# Mutating a nanobody against a DUF2218 protein

The starting design is a nanobody that sits against a largely helical face of its target, a DUF2218 domain-containing protein from Streptosporangiaceae. Every structure and binding effect described here is computed, not measured.

Target: MESIATVATDRPERYLKQLCSHLGRKIQADYTETEGHLTFDMGRGVVSAGEGVLTMRAIADDAESLAIVEDIIGRHLEGFGQRDNLKVIWQFVPTL

Starting nanobody: QLQLVESGGGLVQAGGSMRLSCAASGSISDDLMGWHRQAPGKQRELVAAIRGGRTYYDDSVKGRFTISRDNTKNTVYLQMNSLKVEDTAVYYCARVLISDINAEIYWGQGTQVTVSS

Co-folded model of the target and the binder:
């Protein structure tokens, strides 16, 4: 199961680094300037920096785990982005 | 300290409706709340979950079941419509407390739902 959130920002690489380096103190985080992979006990996150946008994917095996990953990633980004009033809204990715 | 009390289960005919309630001992404001079920000889499975205004459903219940919450009563509901014999199970309320990178799940005692043909 997967959800995606697209966050408009003029600082996508900065938020990617901030998110991945902060969480990487407690979980496995492998990242470059433009892509990061976060490994949680209950799922995964993938964060991508594009032109004017930070794209975040939450990935888990069941809906409860997906909701947990969404909440962890979303709350941290919103916390870092308070000055920019960042809001994270998740959309389900259809299963094939 | 964190207590969940389910109510509303019982016997119902196939095609019927039933509403389960889960009252929490404290504020459930932004918590992830859910309903799970376990049929005899099967693993417990997620039925529905709610966090804020976002809802999650198992495919087997979509369009038939609705999860909702009333934060003023600290209560989560499961409205079950068009019930089938396959919906027979013990239904458990769950509260998921999410911290920095961890989550803990608190379970209710369960309420039996029996759907007869």
């Amino acid at each position: 199961m997967e959800s995606i959130a697209t966050v408009a920002t003029d600082r996508p690489e900065r938020y990617l680094k901030q998110l991945c380096s902060h969480l990487g103190r407690k979980i496995q985080a492998d990242y470059t300037e433009t892509e990061g992979h976060l490994t949680f006990d209950m799922g995964r996150g993938v964060v991508s920096a594009g032109e004017g946008v930070l794209t975040m994917r939450a990935i888990a095996d069941d809906a409860e785990s997906l909701a947990i990953v969404e909440d962890i990633i979303g709350r941290h980004l919103e916390g870092f982005g308070q000055r920019d009033n960042l809001k994270v809204i998740w959309q389900f990715v259809p299963t094939l | 300290q964190l207590q969940l009390v389910e109510s509303g289960g019982g016997l119902v005919q196939a095609g019927g409706s039933m509403r389960l309630s889960c009252a929490a001992s404290g504020s459930i404001s932004d918590d992830l709340m859910g309903w799970h079920r376990q049929a005899p000889g099967k693993q417990r499975e997620l039925v529905a979950a709610i966090r804020g205004g976002r809802t999650y459903y198992d495919d087997s219940v979509k369009g038939r079941f609705t999860i909702s919450r009333d934060n003023t009563k600290n209560t989560v509901y499961l409205q079950m419509n068009s019930l089938k014999v396959e919906d027979t199970a013990v239904y458990y309320c769950a509260r998921v407390l999410i911290s920095d990178i961890n989550a803990e799940i608190y379970w209710g005692q369960g309420t039996q739902v029996t759907v007869s043909s």

Numbering runs sequentially along each chain, not by an antibody scheme. The nanobody's CDR2 residues Arg51, Arg54 and Tyr56 gather around target Glu70. CDR3 lies across target Ile68 and Ile72 and reaches Lys26 and Ile27, while framework residues His36 and Leu46 meet target Glu64.

Each candidate mutates the template, the best nanobody so far.

## Val96 to Trp, Ile98 to His

What do rings do where Val96 touches target Glu64 and Ile68, and Ile98 touches target Ile68, Asp71 and Ile72?

Predicted affinity is about level, and the template stays. Trp96 keeps both partners and hydrogen-bonds to Glu64, while His98 turns to target Arg75. New bonds may offset lost packing.

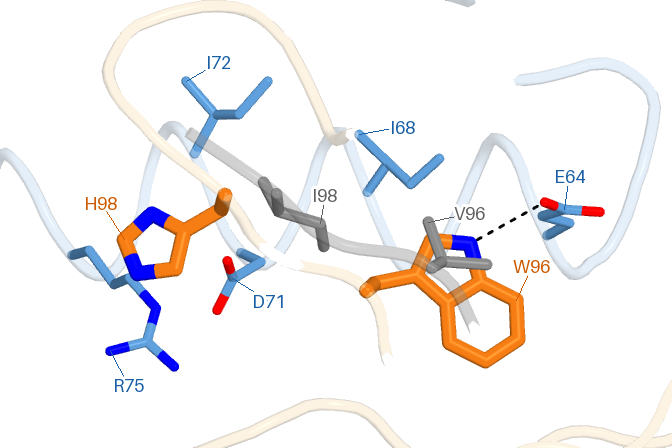
Val96 to Trp and Ile98 to His near target Ile68 and Arg75, with old side chains gray, new ones orange and target residues blue. These views use one predicted model apiece and draw its polar contacts as dashes; the text goes by what most predictions agree on, which may be fewer bonds.

## Ile98 to Thr, Ala103 to Ile

Ile98 and Ala103 share target Ile68. What if they become threonine and isoleucine?

Predicted affinity falls. Thr98 hydrogen-bonds to target Asp71 and Arg75, and Ile103 still meets Ile68. Positions 96 and 98 both lose their packing, which probably outweighs those bonds.

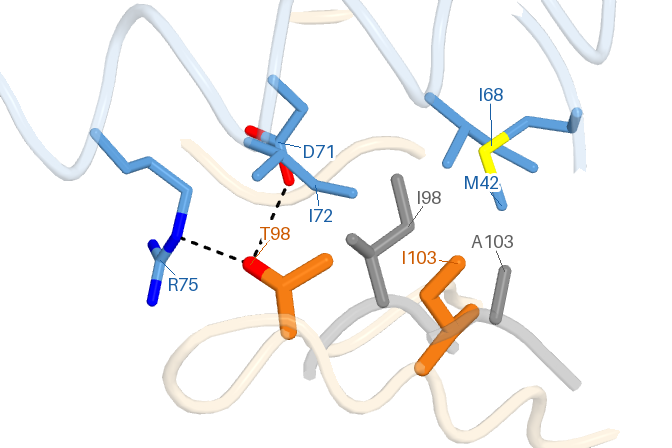
Ile98 to Thr and Ala103 to Ile near target Ile68, Asp71 and Arg75.

## Tyr56 to Asp, Ile101 to Leu

Tyr56 contacts target Ala63, Ala67, Glu70 and Phe92; Ile101 rests on target Lys26 and Ile27. How do aspartate and leucine compare?

This is a far poorer predicted binder, with no reliable placement. Replacing a ring with an acid beside Glu70 is a plausible cause, though leucine may contribute.

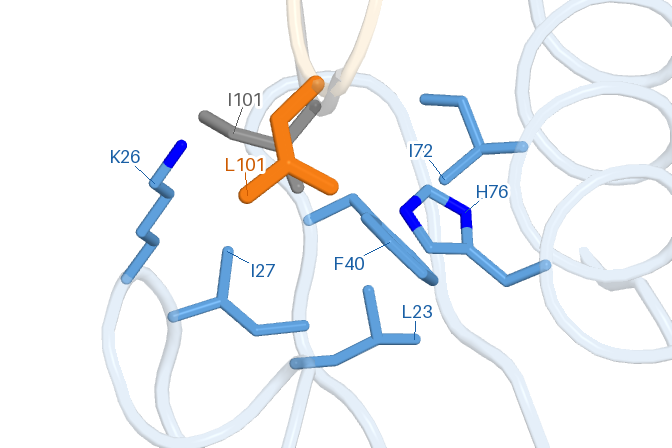
Ile101 to Leu near target Lys26 and Ile27.

## Arg54 to Asn, Ile98 to Asp

Arg54 pairs with target Glu70 and touches Ser3, Trp90 and Phe92. What follows when it becomes asparagine and Ile98, beside target Asp71, becomes aspartate?

The predicted effect is strongly negative, and the docking is uncertain. Both mutations make the nanobody more negative, which likely suits this acidic helix badly.

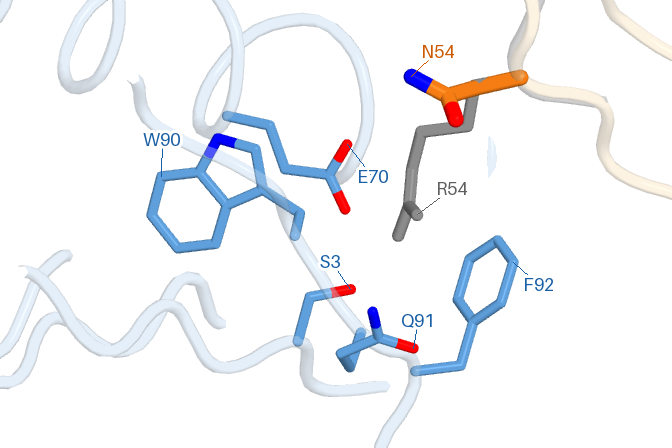
Arg54 to Asn, overlaid on the earlier pose, near target Glu70 and Trp90.

## Val96 to Tyr, Ile98 to Glu

How do tyrosine and glutamate fare in place of Val96 and Ile98, which cover target Ile68?

The candidate is predicted to bind more weakly, and in a different pose. Tyr96 meets target Val93 and Pro94, while Glu98 pairs with target Arg57, close to the like-charged Glu2. Repulsion from target Asp71 may disfavor the original seat.

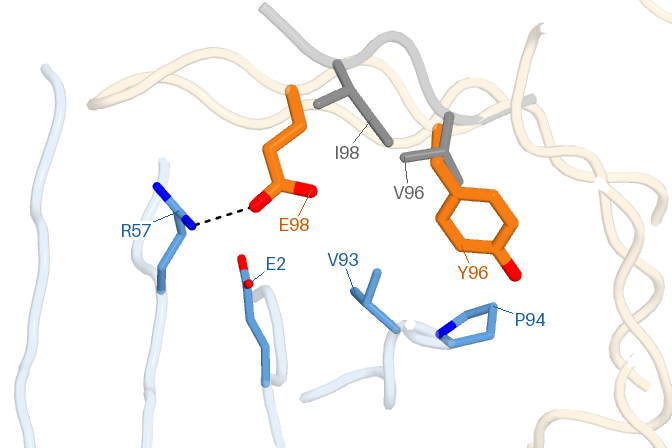
Val96 to Tyr and Ile98 to Glu near target Arg57 and Val93, with the old binder overlaid on the new pose.

## Ile98 to Leu, Asp100 to Gly

Asp100 forms a salt bridge with target Lys26 and a hydrogen bond with His76. What if it becomes glycine while Ile98, on target Ile68 and Ile72, becomes leucine?

Predicted affinity drops sharply. No dependable pose emerges, so contacts cannot say which mutation is responsible.

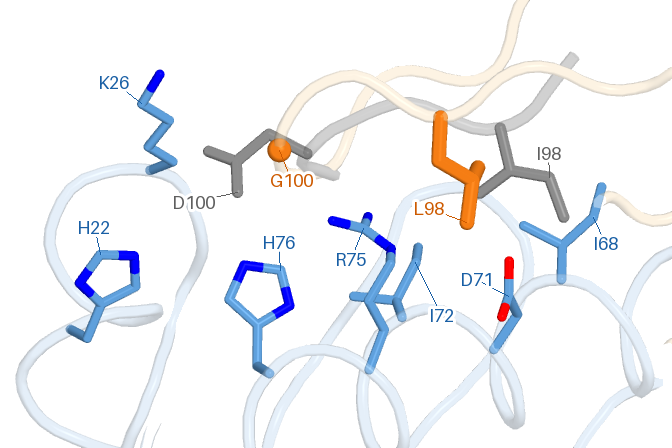
Ile98 to Leu and Asp100 to Gly near target Lys26, Ile72 and His76.

## Leu32 to Asp, Ser99 to Gly, Asp100 to Thr

Leu32 touches target Ala67, the Ser99 backbone bonds to target Arg75, and Asp100 pairs with target Lys26. What does changing all three do?

The modelled interface deteriorates severely, leaving no clear placement. Asp32 would bring charge to a nonpolar contact on an acidic helix, one possible cause.

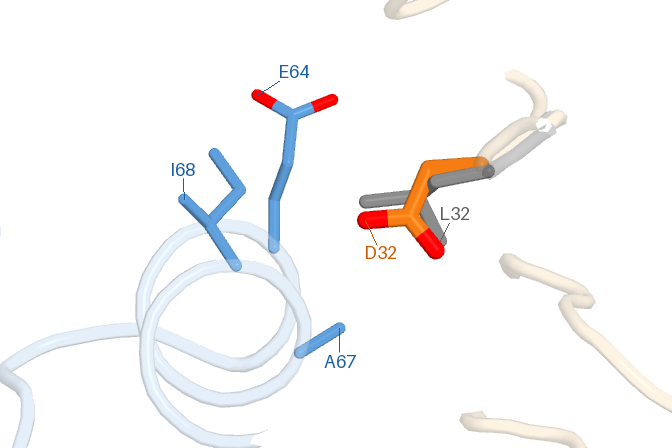
Leu32 to Asp, overlaid on the earlier pose, near target Glu64 and Ala67.

## Leu32 to Ile, Ser99 to Met, Asp100 to Pro

What about nonpolar replacements at those same contacts with target Ala67, Arg75 and Lys26?

This too is a much poorer predicted binder, with an unresolved pose. Proline might distort CDR3, but its effect is not isolated.

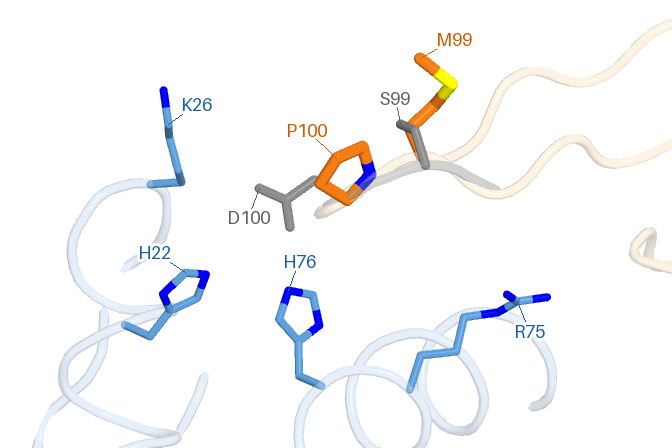
Ser99 to Met and Asp100 to Pro near target Lys26 and Arg75.

## Ile101 to Val, Ala103 to Pro

Ile101 lies on target Lys26 and Ile27, and Ala103 on target Ile68. What do valine and proline bring?

Predicted affinity rises, and this becomes the template. Both keep their partners, while Val101 adds target Ile72 and Pro103 adds target Met42. Together they seem to fit the hydrophobic patch more fully, and proline may steady the loop.

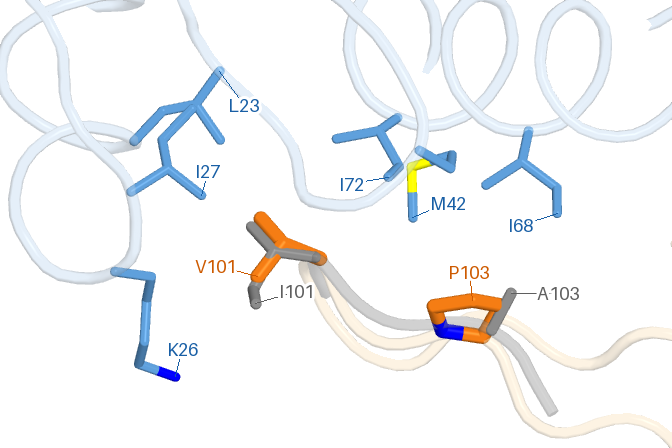
Ile101 to Val and Ala103 to Pro near target Ile27, Met42 and Ile72.

## Asp30 to Ser, Tyr56 to Lys, Val96 to Phe

Asp30 has no steady partner, Tyr56 contacts target Ala67, Glu70 and Phe92, and Val96 touches target Ile68. How do serine, lysine and phenylalanine compare?

The predicted effect is negative. Phe96 meets target Glu64 and Ile68. Lys56 forms a salt bridge with Glu70, but Arg54 loses its own, and both CDR2 arginines pair with target Glu78. That rearrangement and the missing tyrosine ring may explain the loss.

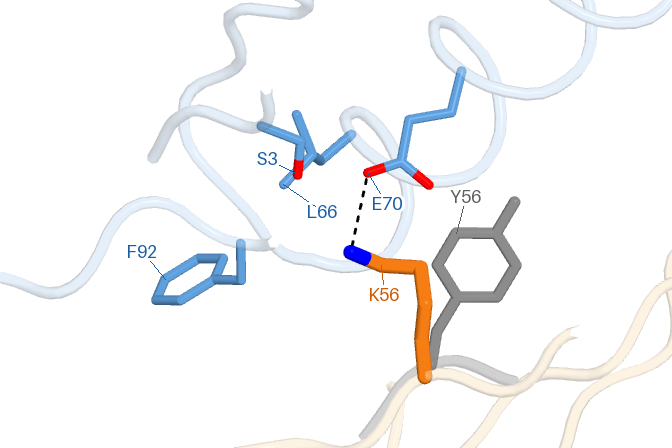
Tyr56 to Lys near target Glu70 and Phe92, with the old binder overlaid on the new pose.

## Tyr56 to Arg, Val96 to Gly, Ile105 to Lys

What happens on replacing Tyr56 at target Phe92, Val96 at target Ile68, and Ile105, which grazes target Glu64?

Binding is predicted to be far weaker, with no trustworthy pose. Losing packing in two loops at once is a likely reason.

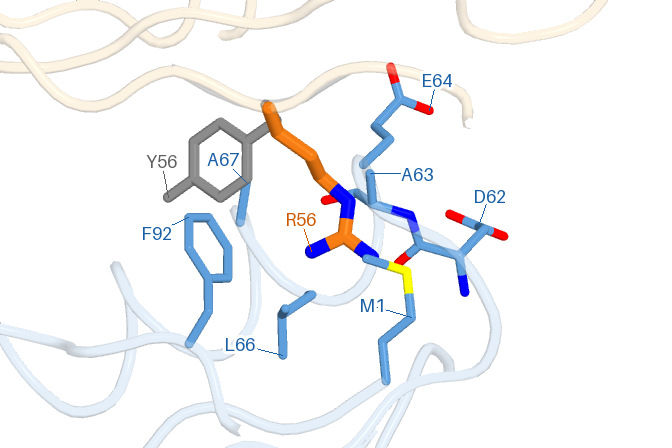
Tyr56 to Arg, overlaid on the earlier pose, near target Ala67 and Phe92.

## Asp100 to Gly, Ile105 to Thr

Asp100 bonds to target Lys26 and His76, while Ile105 only brushes target Glu64. What do smaller residues do?

The modelled interface improves, and both mutations carry forward. Gly100 skims target Lys26, Ile72, Arg75 and His76, and Thr105 has no steady partner. These contacts do not explain the gain, but the salt bridge is evidently dispensable here.

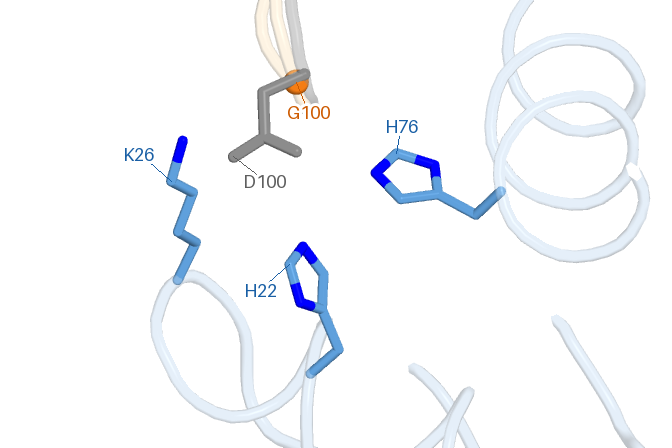
Asp100 to Gly near target His22, Lys26 and His76.

## Asp30 to Lys, Val96 to Thr, Leu97 to Ile

Of these three, only Val96 has a steady contact, with target Ile68. What comes of mutating them?

The candidate is predicted to bind more tightly and becomes the template. Lys30 grazes target Arg75, Thr96 lightly meets target Glu64 and Ile68, and Ile97 makes no lasting contact. Arg51 gains a hydrogen bond to the target's Ala67 backbone, while the Ile98 backbone loses one to Arg75. A more positive charge might help, but the contacts give no clear answer.

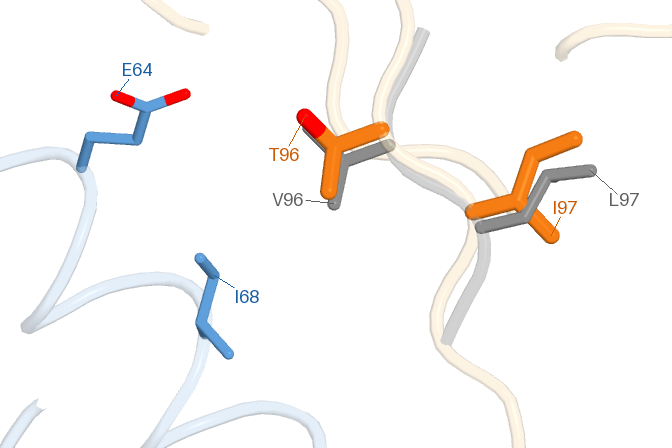
Val96 to Thr and Leu97 to Ile near target Glu64 and Ile68.

## Thr96 to His, Val101 to Glu

Thr96 skims target Glu64 and Ile68, and Val101 nestles against target Lys26, Ile27 and Ile72. How do histidine and glutamate fare?

Predicted affinity falls steeply. His96 hydrogen-bonds to Glu64 and Glu101 keeps Lys26 and Ile27, but positions 98 and 101 both lose Ile72. A charge on this hydrophobic patch is probably costly.

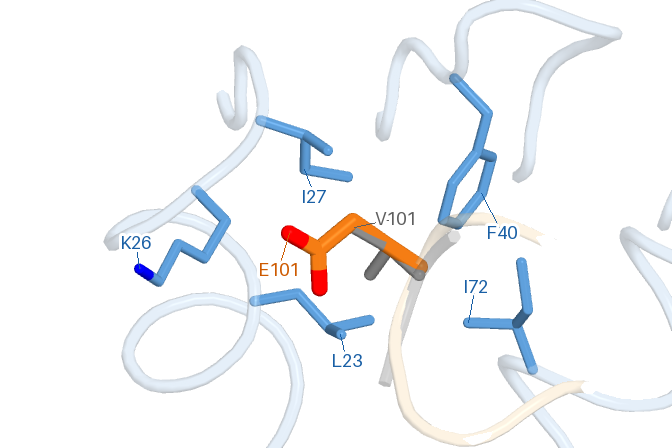
Val101 to Glu near target Lys26, Ile27 and Ile72.

## Arg51 to Pro, Tyr56 to Arg, Val101 to Ala

Arg51 pairs with target Glu70 and Asp71, Tyr56 touches target Phe92, and Val101 touches target Ile27. What if all three change?

The result is a far poorer predicted binder that cannot be placed reliably. Lost salt bridges and reduced packing could both contribute.

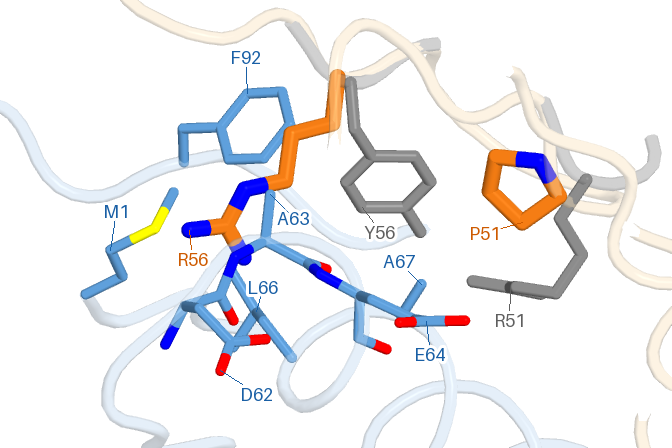
Arg51 to Pro and Tyr56 to Arg, overlaid on the earlier pose, near target Ala67 and Phe92.

## Leu32 to Lys, Arg51 to His, Ile98 to Tyr

These residues line one target helix, at Ala67, Glu70 and Ile72 respectively. How do lysine, histidine and tyrosine compare?

The predicted effect is large and negative, and no pose is convincing. Mostly neutral histidine is unlikely to replace arginine's salt bridges, and tyrosine may crowd the helix.

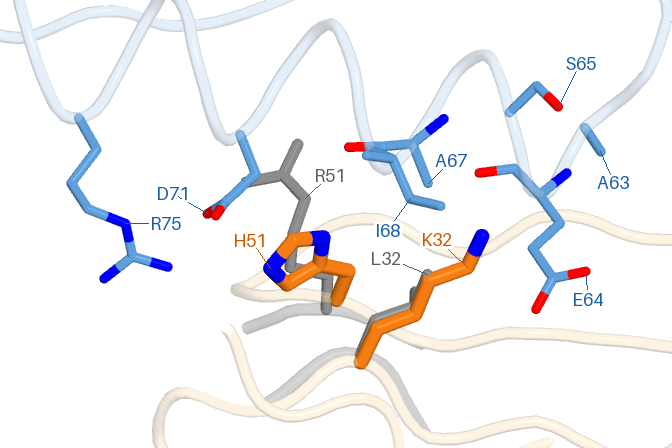
Leu32 to Lys and Arg51 to His, overlaid on the earlier pose, near target Ala67 and Asp71.

## Leu32 to Tyr, Arg54 to Trp, Gly100 to Tyr

What do aromatics do where Leu32 meets target Ala67, Arg54 pairs with target Glu70, and Gly100 brushes target Lys26?

The modelled interface deteriorates greatly, and its geometry is uncertain. Tryptophan cannot form the salt bridge, and the added bulk may not fit.

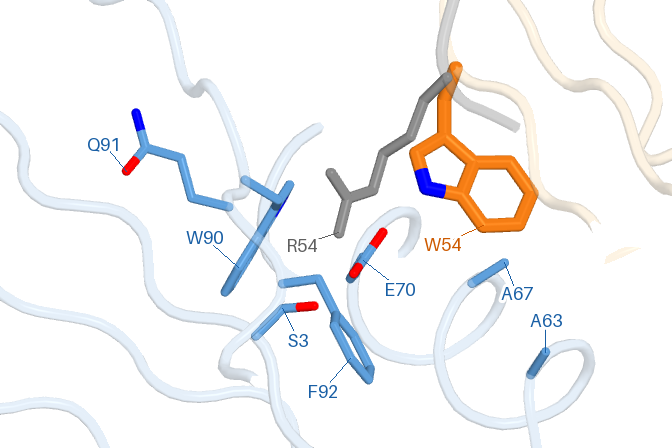
Arg54 to Trp near target Glu70, Trp90 and Phe92.

## What does this target want from a binder?

The best design combines Asp30 to Lys, Val96 to Thr, Leu97 to Ile, Asp100 to Gly, Ile101 to Val, Ala103 to Pro and Ile105 to Thr. It is a far better predicted binder than the start, with a confidently modelled interface.

Final nanobody: QLQLVESGGGLVQAGGSMRLSCAASGSISKDLMGWHRQAPGKQRELVAAIRGGRTYYDDSVKGRFTISRDNTKNTVYLQMNSLKVEDTAVYYCARTIISGVNPETYWGQGTQVTVSS

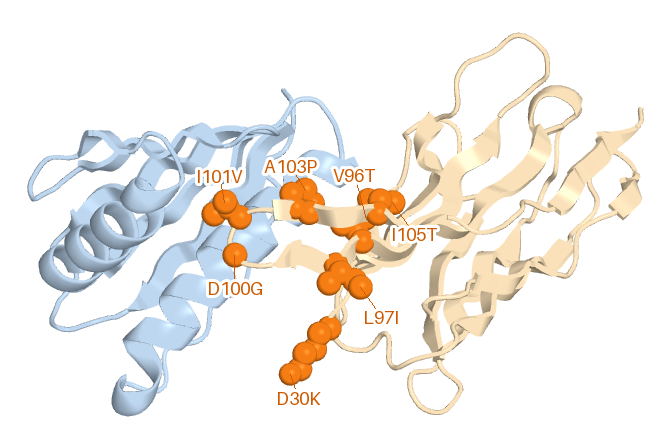
The final complex, with the target pale blue, the binder pale orange and side chains that differ from the start as orange spheres.

The predictions favor arginines at nanobody positions 51 and 54 facing the target's acidic Glu70 and Asp71 patch, a tyrosine at 56 against target Phe92, and leucines at 32 and 46 along the helix. In CDR3 they favor compact nonpolar residues, Ile98, Val101 and Pro103, over target Ile27, Met42, Ile68 and Ile72. Position 96 tolerates some variety, and 100 needs no salt bridge.

They disfavor candidates that replace Leu32, Arg51, Arg54 or Tyr56, or that put acids at 98 or 101. Because the mutations always come in groups, each single-position preference remains an inference.